# Design review: a minibinder for a Cytophagales HicB-like protein

The target is a HicB-like antitoxin domain-containing protein from Cytophagales.

Target sequence: MHEMKSRNYKVHITKQEDGGYMANIPSLQHCFSFGETIEEAIEHVKEALEGVLMVMEEKGLPIPDDNDVIEASITISESSSKNRLSNLVSA

Starting binder sequence: SEFEELIEELKKYFEENEDKISEPIKKLIEKQIKHAEKSKRIRKKLLRKLVKEEETKVRRILERLKNGEEIEDLSIDDIEILAIVIAVVLANQ

The two are predicted to dock like this:
Amino acid sequence: MHEMKSRNYKVHITKQEDGGYMANIPSLQHCFSFGETIEEAIEHVKEALEGVLMVMEEKGLPIPDDNDVIEASITISESSSKNRLSNLVSA
Amino acid sequence: SEFEELIEELKKYFEENEDKISEPIKKLIEKQIKHAEKSKRIRKKLLRKLVKEEETKVRRILERLKNGEEIEDLSIDDIEILAIVIAVVLANQ
Repeated sequence: MHEMKSRNYKVHITKQEDGGYMANIPSLQHCFSFGETIEEAIEHVKEALEGVLMVMEEKGLPIPDDNDVIEASITISESSSKNRLSNLVSA
Repeated sequence: SEFEELIEELKKYFEENEDKISEPIKKLIEKQIKHAEKSKRIRKKLLRKLVKEEETKVRRILERLKNGEEIEDLSIDDIEILAIVIAVVLANQ
């Protein structure tokens, strides 16, 4: 089986309050785009990423990737409104 | 406004130096323009993000260019911001 090598990048999607979606690449400081749908936002950020990578290659910069990055999530219940830090300091 | 004057100055600089910009940078800018042109909402979101979060960097980029630095010599982060600025200014209204 021939194995193809590629660079993997994580994409974060943020729903916007006034509609639409922002997509960003966390491993690159300013690689982001917007779309009307999630799919469009991903398409736009992918095109921006490809452009950024071409510029980085032209400049001989080290190119990051997320091939070894694993993402997970943690859910915290917010049932207690009385848990304030000030109660611990007694100031 | 001062920010509108700032991005118009960057537009002028880009237009006067467009033939000196590498093909990868031109393609990055063209993609951002195309995205901003497809949707007035996308253009508005890009502008709002620049004003709210990146104004200091936009000012710094202009000052470096006015001091004689070339677009090719900017950092990758600054080139990304520049591409968004140009897209916002050049997208059809």

All structures and effects described here come from computational prediction, not from measurement.

## I25L/D77N

The binder's Ile25, in helix 2, rests on the target's Val55, and its Asp77, in helix 4, lies against the target's Gln29 and His30. Changing them to leucine and asparagine is expected to hurt. Asn77 adds a hydrogen bond to Gln29, but Leu25 only grazes Val55, and the binder's Ile76 leaves the target's Leu61. Looser hydrophobic packing may outweigh the new bond. The starting design remains the running best.

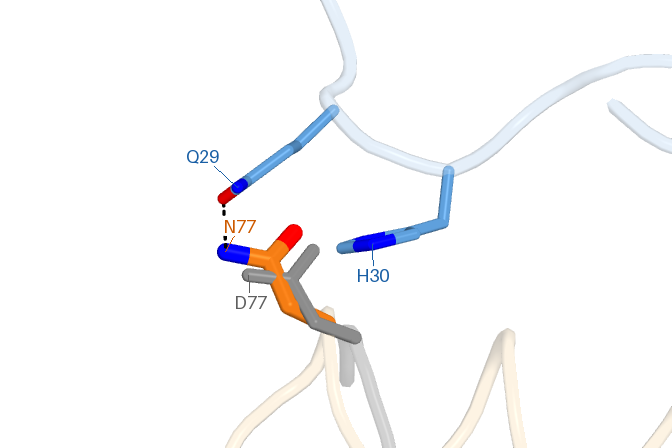
D77N beside the target's Gln29 and His30, with the old side chain gray, the new one orange and target residues blue. Throughout, dashed lines are the polar contacts of just the one model drawn; the text follows the consensus of the predictions, so the two can differ.

## K57E/I79A

Lys57 in binder helix 3 leans on the target's His30, while Ile79 in helix 4 brushes the target's Val55 and Lys59. This variant reverses the first residue's charge and shortens the second. It is expected to hurt badly and is dropped. No reliable bound arrangement emerges, so there are no contacts to show which change is responsible.

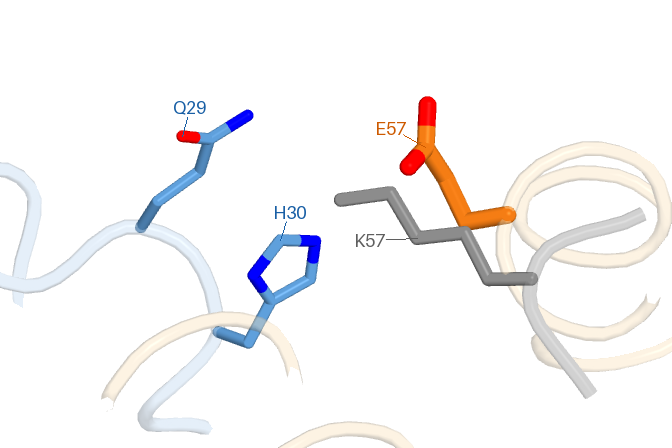
K57E with the target's Gln29 and His30.

## L46F/E80I

In binder helix 3, Leu46 touches the target's Phe34. In helix 4, Glu80 hydrogen-bonds to the backbone of the target's His30 and Cys31 and sits against His30 and Val52. The pair of changes is expected to help, and becomes the running best.

Phe46 spreads across the target's strand residues Phe32, Ser33 and Phe34, while Ile80 gives up the hydrogen bonds but stays on His30 and Val52. Broader coverage of the strand could explain the gain, as could removing a charge from beside a valine, since burying a carboxylate is costly.

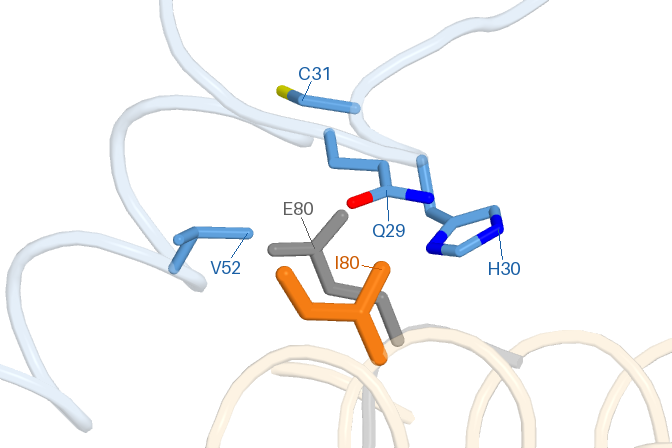
E80I among the target's Gln29, His30, Cys31 and Val52.

## Q32Y/E54F

The binder's Gln32, in helix 2, hardly reaches the target's Phe32 and Ala48, and its Glu54, in helix 3, hydrogen-bonds to the target's His30. Making both aromatic is expected to help, so both changes join the running best.

Tyr32 lies against the target's Ser33 and Ala48 and hydrogen-bonds to the backbone of its Phe32. The binder's Phe54 meets His30 through packing alone. Tyrosine plausibly suits its site because the ring fills space while the hydroxyl satisfies a backbone group, although this variant cannot divide the credit.

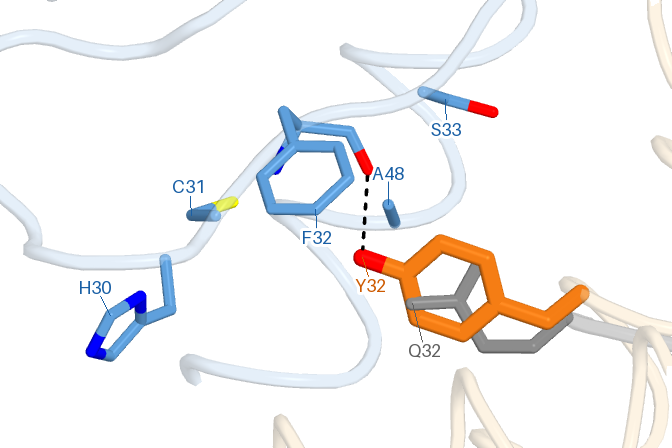
Q32Y with the target's His30, Cys31, Phe32, Ser33 and Ala48.

## I42G/I80R

Ile42 in binder helix 3 covers the target's Gln16, Gly20 and Phe34, and the binder's Ile80 sits on the target's His30 and Val52. Substituting glycine and arginine is expected to hurt severely, and the running best stands.

Gly42 retains only a faint contact with Phe34. Arg80 keeps the isoleucine's partners and adds the target's Leu28 and Gln29, with a hydrogen bond to the Gln29 backbone. Those additions may come at the price of a partly buried charge, while glycine removes packing and tends to destabilize helices. Either could account for the loss.

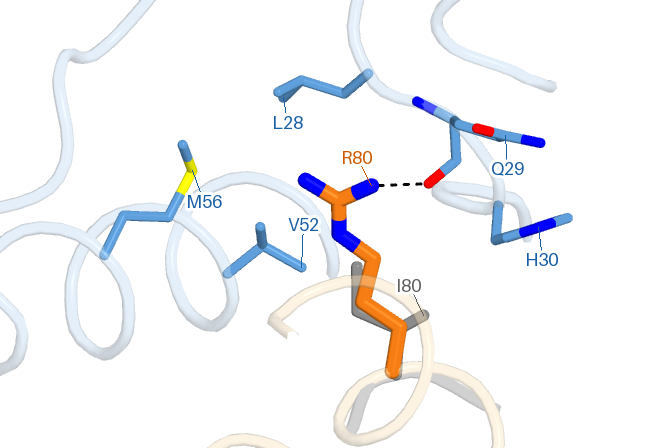
I80R among the target's Leu28, Gln29, His30, Val52 and Met56.

## L50Y/L74K

The binder's Leu50, in helix 3, contacts the target's Phe32, and its loop residue Leu74 makes a backbone hydrogen bond to the target's Lys59. With tyrosine and lysine in their places, the variant is expected to hurt considerably and is set aside.

The binder docks differently: Tyr50 meets the target's Met22 and Phe32, and Lys74 has no lasting contact. The leucines may help hold the binder's shape, or the new lysine may be repelled by Lys59, but the shifted pose obscures the cause.

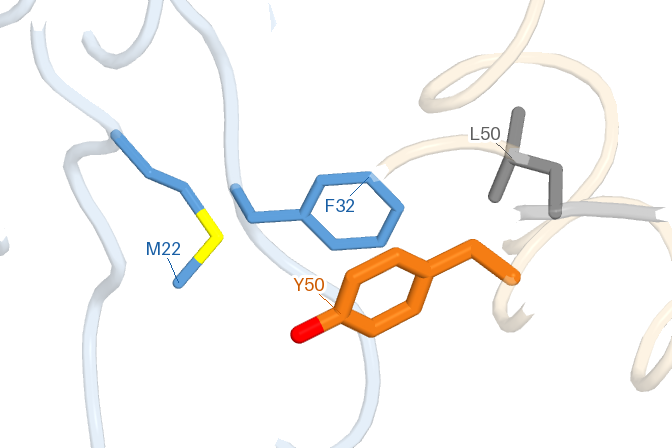
L50Y next to the target's Met22 and Phe32.

## K45F

Lys45 in binder helix 3 forms a salt bridge with the target's Asp18. Phenylalanine here is expected to help, and the variant becomes the running best.

The ring lies across the target's Gln16, Asp18, Gly19, Gly20 and Phe34. Glycines leave the backbone exposed, offering a shallow surface that a nonpolar side chain can cover. That packing probably repays the lost salt bridge, especially as the binder's Arg48 still pairs with Asp18.

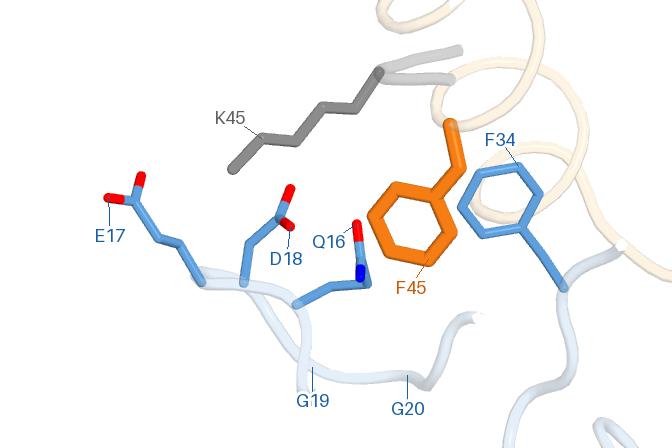
K45F with the target's Gln16, Glu17, Asp18, Gly19, Gly20 and Phe34.

## K44E

The binder's Lys44, also in helix 3, has no persistent contact with the target. Reversing its charge is expected to make no real difference, so the running best keeps lysine. Glu44 finds no partner either, which suggests that the position lies outside the interface.

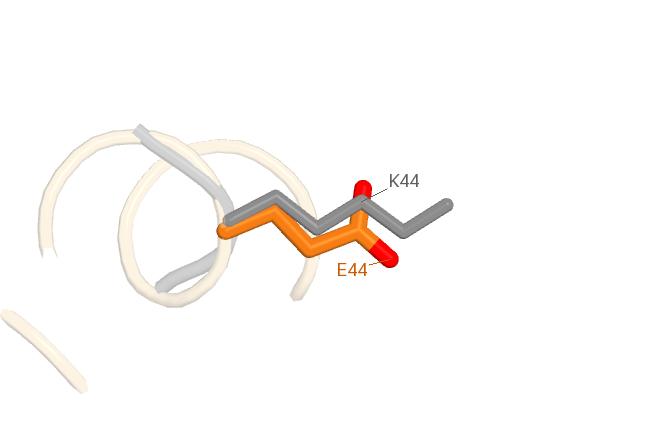
K44E, with no target residue near enough to be drawn.

## H35L

His35 in binder helix 2 hydrogen-bonds to the target's Ser33 and Glu47 and rests against its His44. A leucine is expected to hurt, and histidine stays.

Leu35 preserves the His44 contact but can make neither hydrogen bond, and the binder's Lys34 also loses its salt bridge to Glu47. New polar contacts from the binder's Lys31 and Lys38 apparently do not compensate. The site seems to need a side chain that satisfies polar groups on both the target's strand and its helix.

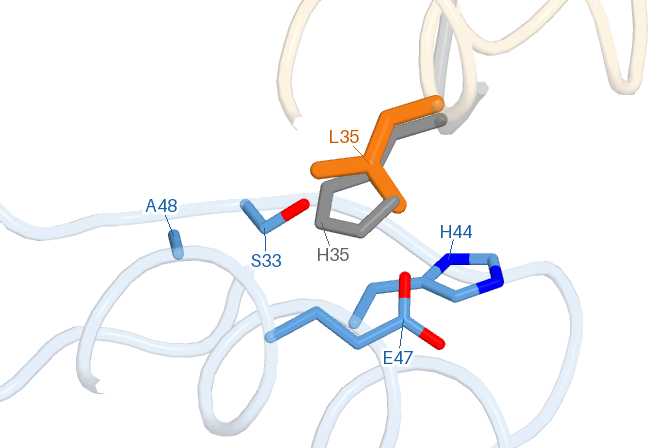
H35L with the target's Ser33, His44, Glu47 and Ala48.

## F45M/F46M

The binder's Phe45 covers the target's Gln16, Asp18, Gly19, Gly20 and Phe34, and its Phe46 spans the target's Phe32 to Phe34. Two methionines are expected to leave binding about the same, and are not adopted. Met45 keeps Gln16, Gly20 and Phe34, while Met46 keeps only Phe34. Nonpolar coverage around Phe34 may matter more than the rings themselves.

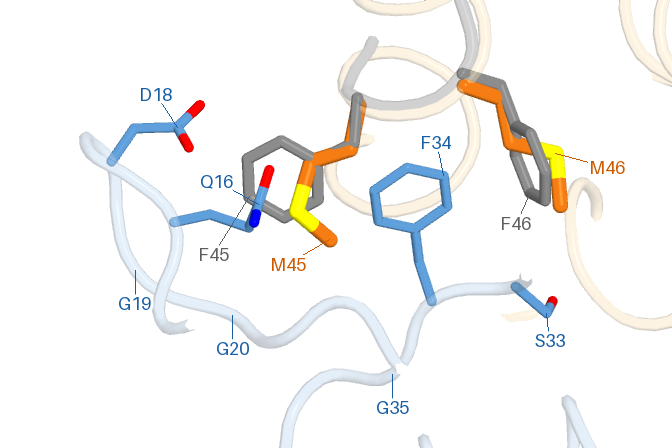
F45M/F46M with the target's Gln16, Asp18, Gly19, Gly20, Ser33, Phe34 and Gly35.

## Y32P/I84V

The binder's Tyr32 bonds to the backbone of the target's Phe32 and touches its Ala48, while Ile84 in binder helix 4 rests on that same phenylalanine. Proline and valine at these positions are expected to hurt greatly, leaving the running best as it is.

Val84 still reaches Phe32, but Pro32 has no stable target contact, and the binder's His35 loses its bond to the target's Ser33. Proline is the likelier culprit, since it removes the tyrosine's interactions and cannot donate the backbone hydrogen bond that helix 2 needs.

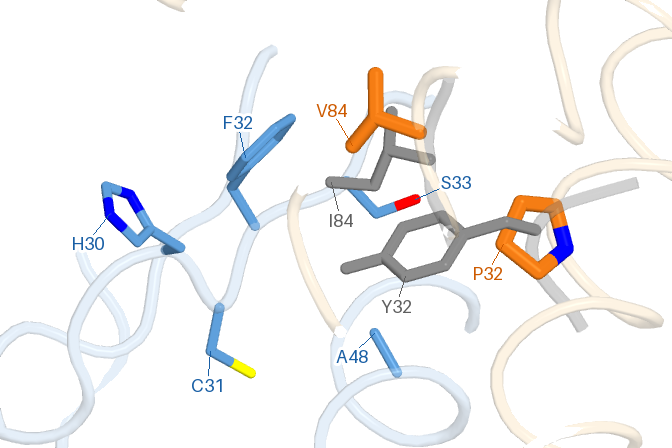
Y32P/I84V with the target's His30, Cys31, Phe32, Ser33 and Ala48.

## F46M/D77E

The binder's Phe46 lies along the target's Phe32, Ser33 and Phe34, and its Asp77 meets the target's Gln29 and His30. Methionine and glutamate are expected neither to help nor to hurt, and the running best is unchanged. Met46 again touches only Phe34, which seems sufficient, and Glu77 keeps both the charge and the partners of the aspartate.

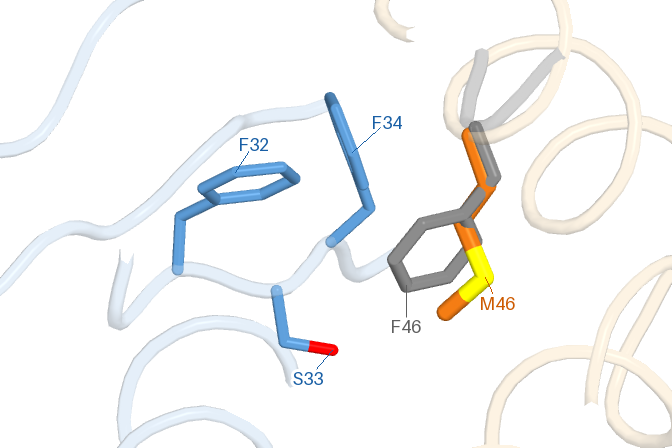
F46M beside the target's Phe32, Ser33 and Phe34.

## K57S

In the running best, the binder's Lys57 only skims the target's His30. Shortening it to serine is expected to have little effect, and is not carried forward. Ser57 makes no regular contact, so the lysine appears dispensable here. The predicted loss with K57E/I79A may therefore reflect the added negative charge or the alanine, though that variant had a different background.

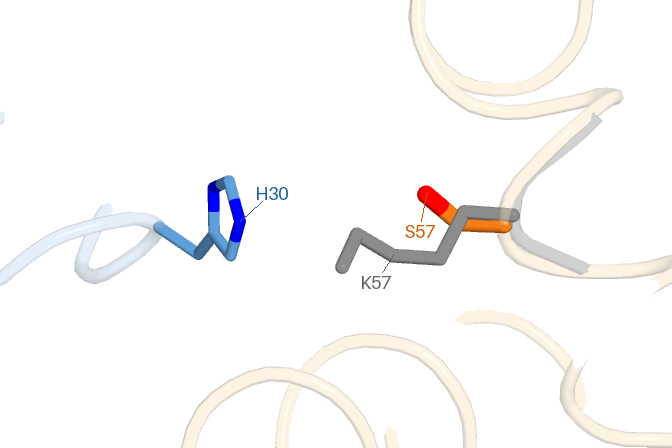
K57S near the target's His30.

## K31G/E72V

Lys31 in binder helix 2 lies against the target's Glu47 and Gly51. The binder's loop residue Glu72 sits near the like-charged target Glu58 and makes a backbone hydrogen bond to the target's Lys59. Glycine and valine are expected to be roughly neutral, so neither is kept.

Gly31 loses the lysine's contacts, while Val72 removes the charge repulsion and retains the backbone bond. Both effects may be small, or they may cancel.

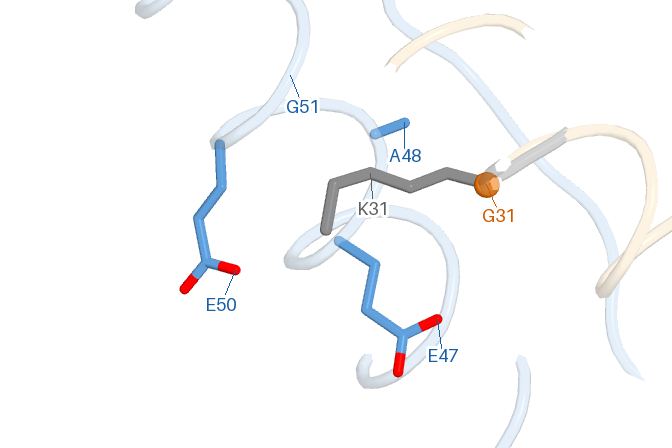
K31G with the target's Glu47, Ala48, Glu50 and Gly51.

## S22D/P24E

The binder's loop residue Ser22 hydrogen-bonds to the target's Glu58, and Pro24 in helix 2 sits on the target's Met54, Val55 and Glu58. Making both acidic is expected to change little, and the running best holds. Asp22 loses the hydrogen bond, Glu24 keeps the proline's partners, and both put negative charge near Glu58. The contacts do not explain this tolerance, although water may screen the repulsion.

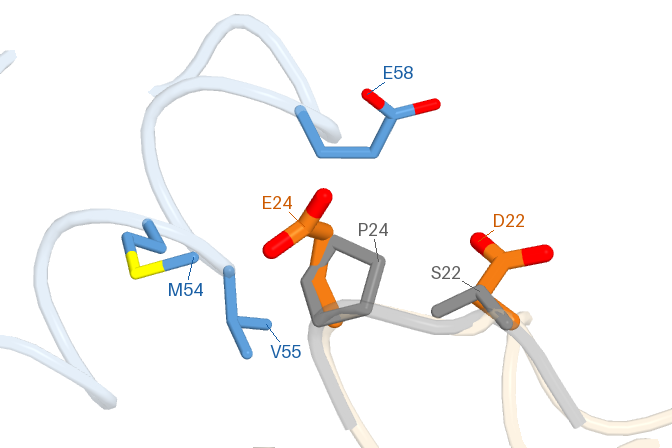
S22D/P24E with the target's Met54, Val55 and Glu58.

## F45L/F54K

The binder's Phe45 spans the target's Gln16, Asp18, Gly19, Gly20 and Phe34, and its Phe54 touches the target's His30 and Phe32. With leucine and lysine, binding is expected to stay about level, so both phenylalanines remain.

Leu45 holds on to Gln16 and Phe34, again suggesting that nonpolar bulk is what counts there. Lys54 lies against His30 and hydrogen-bonds to it, so that site appears to accept polar contact too.

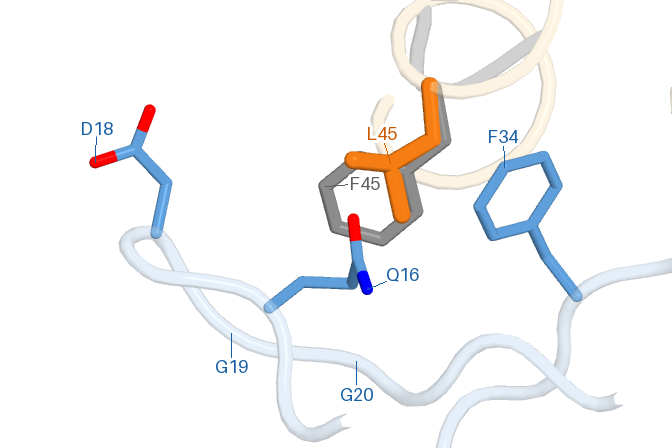
F45L with the target's Gln16, Asp18, Gly19, Gly20 and Phe34.

## S22D/F46W

The binder's Ser22 bonds to the target's Glu58, and its Phe46 covers the target's Phe32, Ser33 and Phe34. Aspartate and tryptophan together are expected to hurt, and are not retained.

Asp22 again brings a like charge near Glu58. Trp46 reaches no new residues, while the binder's Phe45 slips off the target's Gly19 and its Leu74 loses the backbone bond to the target's Lys59. Since S22D was tolerated alongside P24E, an oversized tryptophan is the more probable cause, though it is not tested alone.

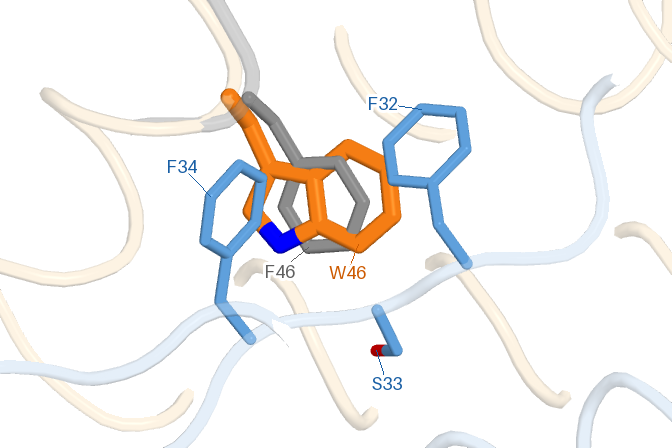
F46W against the target's Phe32, Ser33 and Phe34.

## The final design and what the target favors

The best design overall carries Q32Y/K45F/L46F/E54F/E80I. It has a confidently modelled interface and is expected to bind far better than the starting design.

Final binder sequence: SEFEELIEELKKYFEENEDKISEPIKKLIEKYIKHAEKSKRIRKFFLRKLVKEFETKVRRILERLKNGEEIEDLSIDDIIILAIVIAVVLANQ

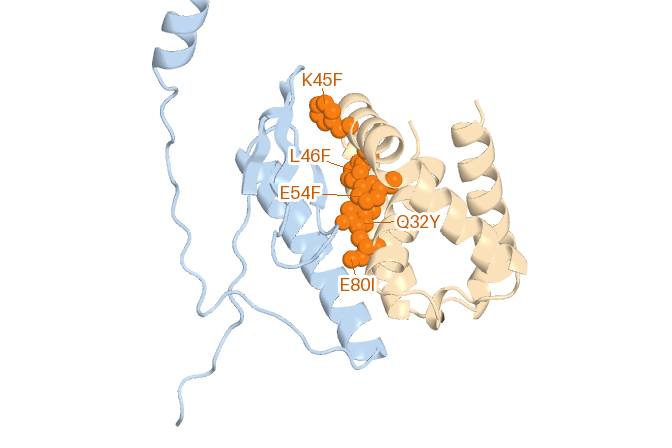
The final complex, with the target pale blue, the binder pale orange and side chains that differ from the start as orange spheres.

The predictions favor nonpolar coverage of the target's strands around Phe32, Phe34 and Gly20, supplied by binder positions 42, 45 and 46. Phenylalanine at 45 is the only gain traced to a single change, though methionine and leucine appear tolerated there. Position 46 suits phenylalanine or methionine. On the target's helix, they favor keeping the binder's Ile25 against Val55 and Ile80 against Val52, although these rest on paired changes.

Between the target's strand and helix, the predictions favor side chains that both pack and hydrogen-bond: the binder's His35 to the target's Ser33 and Glu47, and probably its Tyr32 to the backbone of the target's Phe32. Binder positions 44, 54 and 57 appear more permissive.

The clearest change to avoid is leucine at binder position 35. Paired changes also argue against proline at 32, glycine at 42, tryptophan at 46 and a charge at 80, and against the combinations K57E/I79A and L50Y/L74K.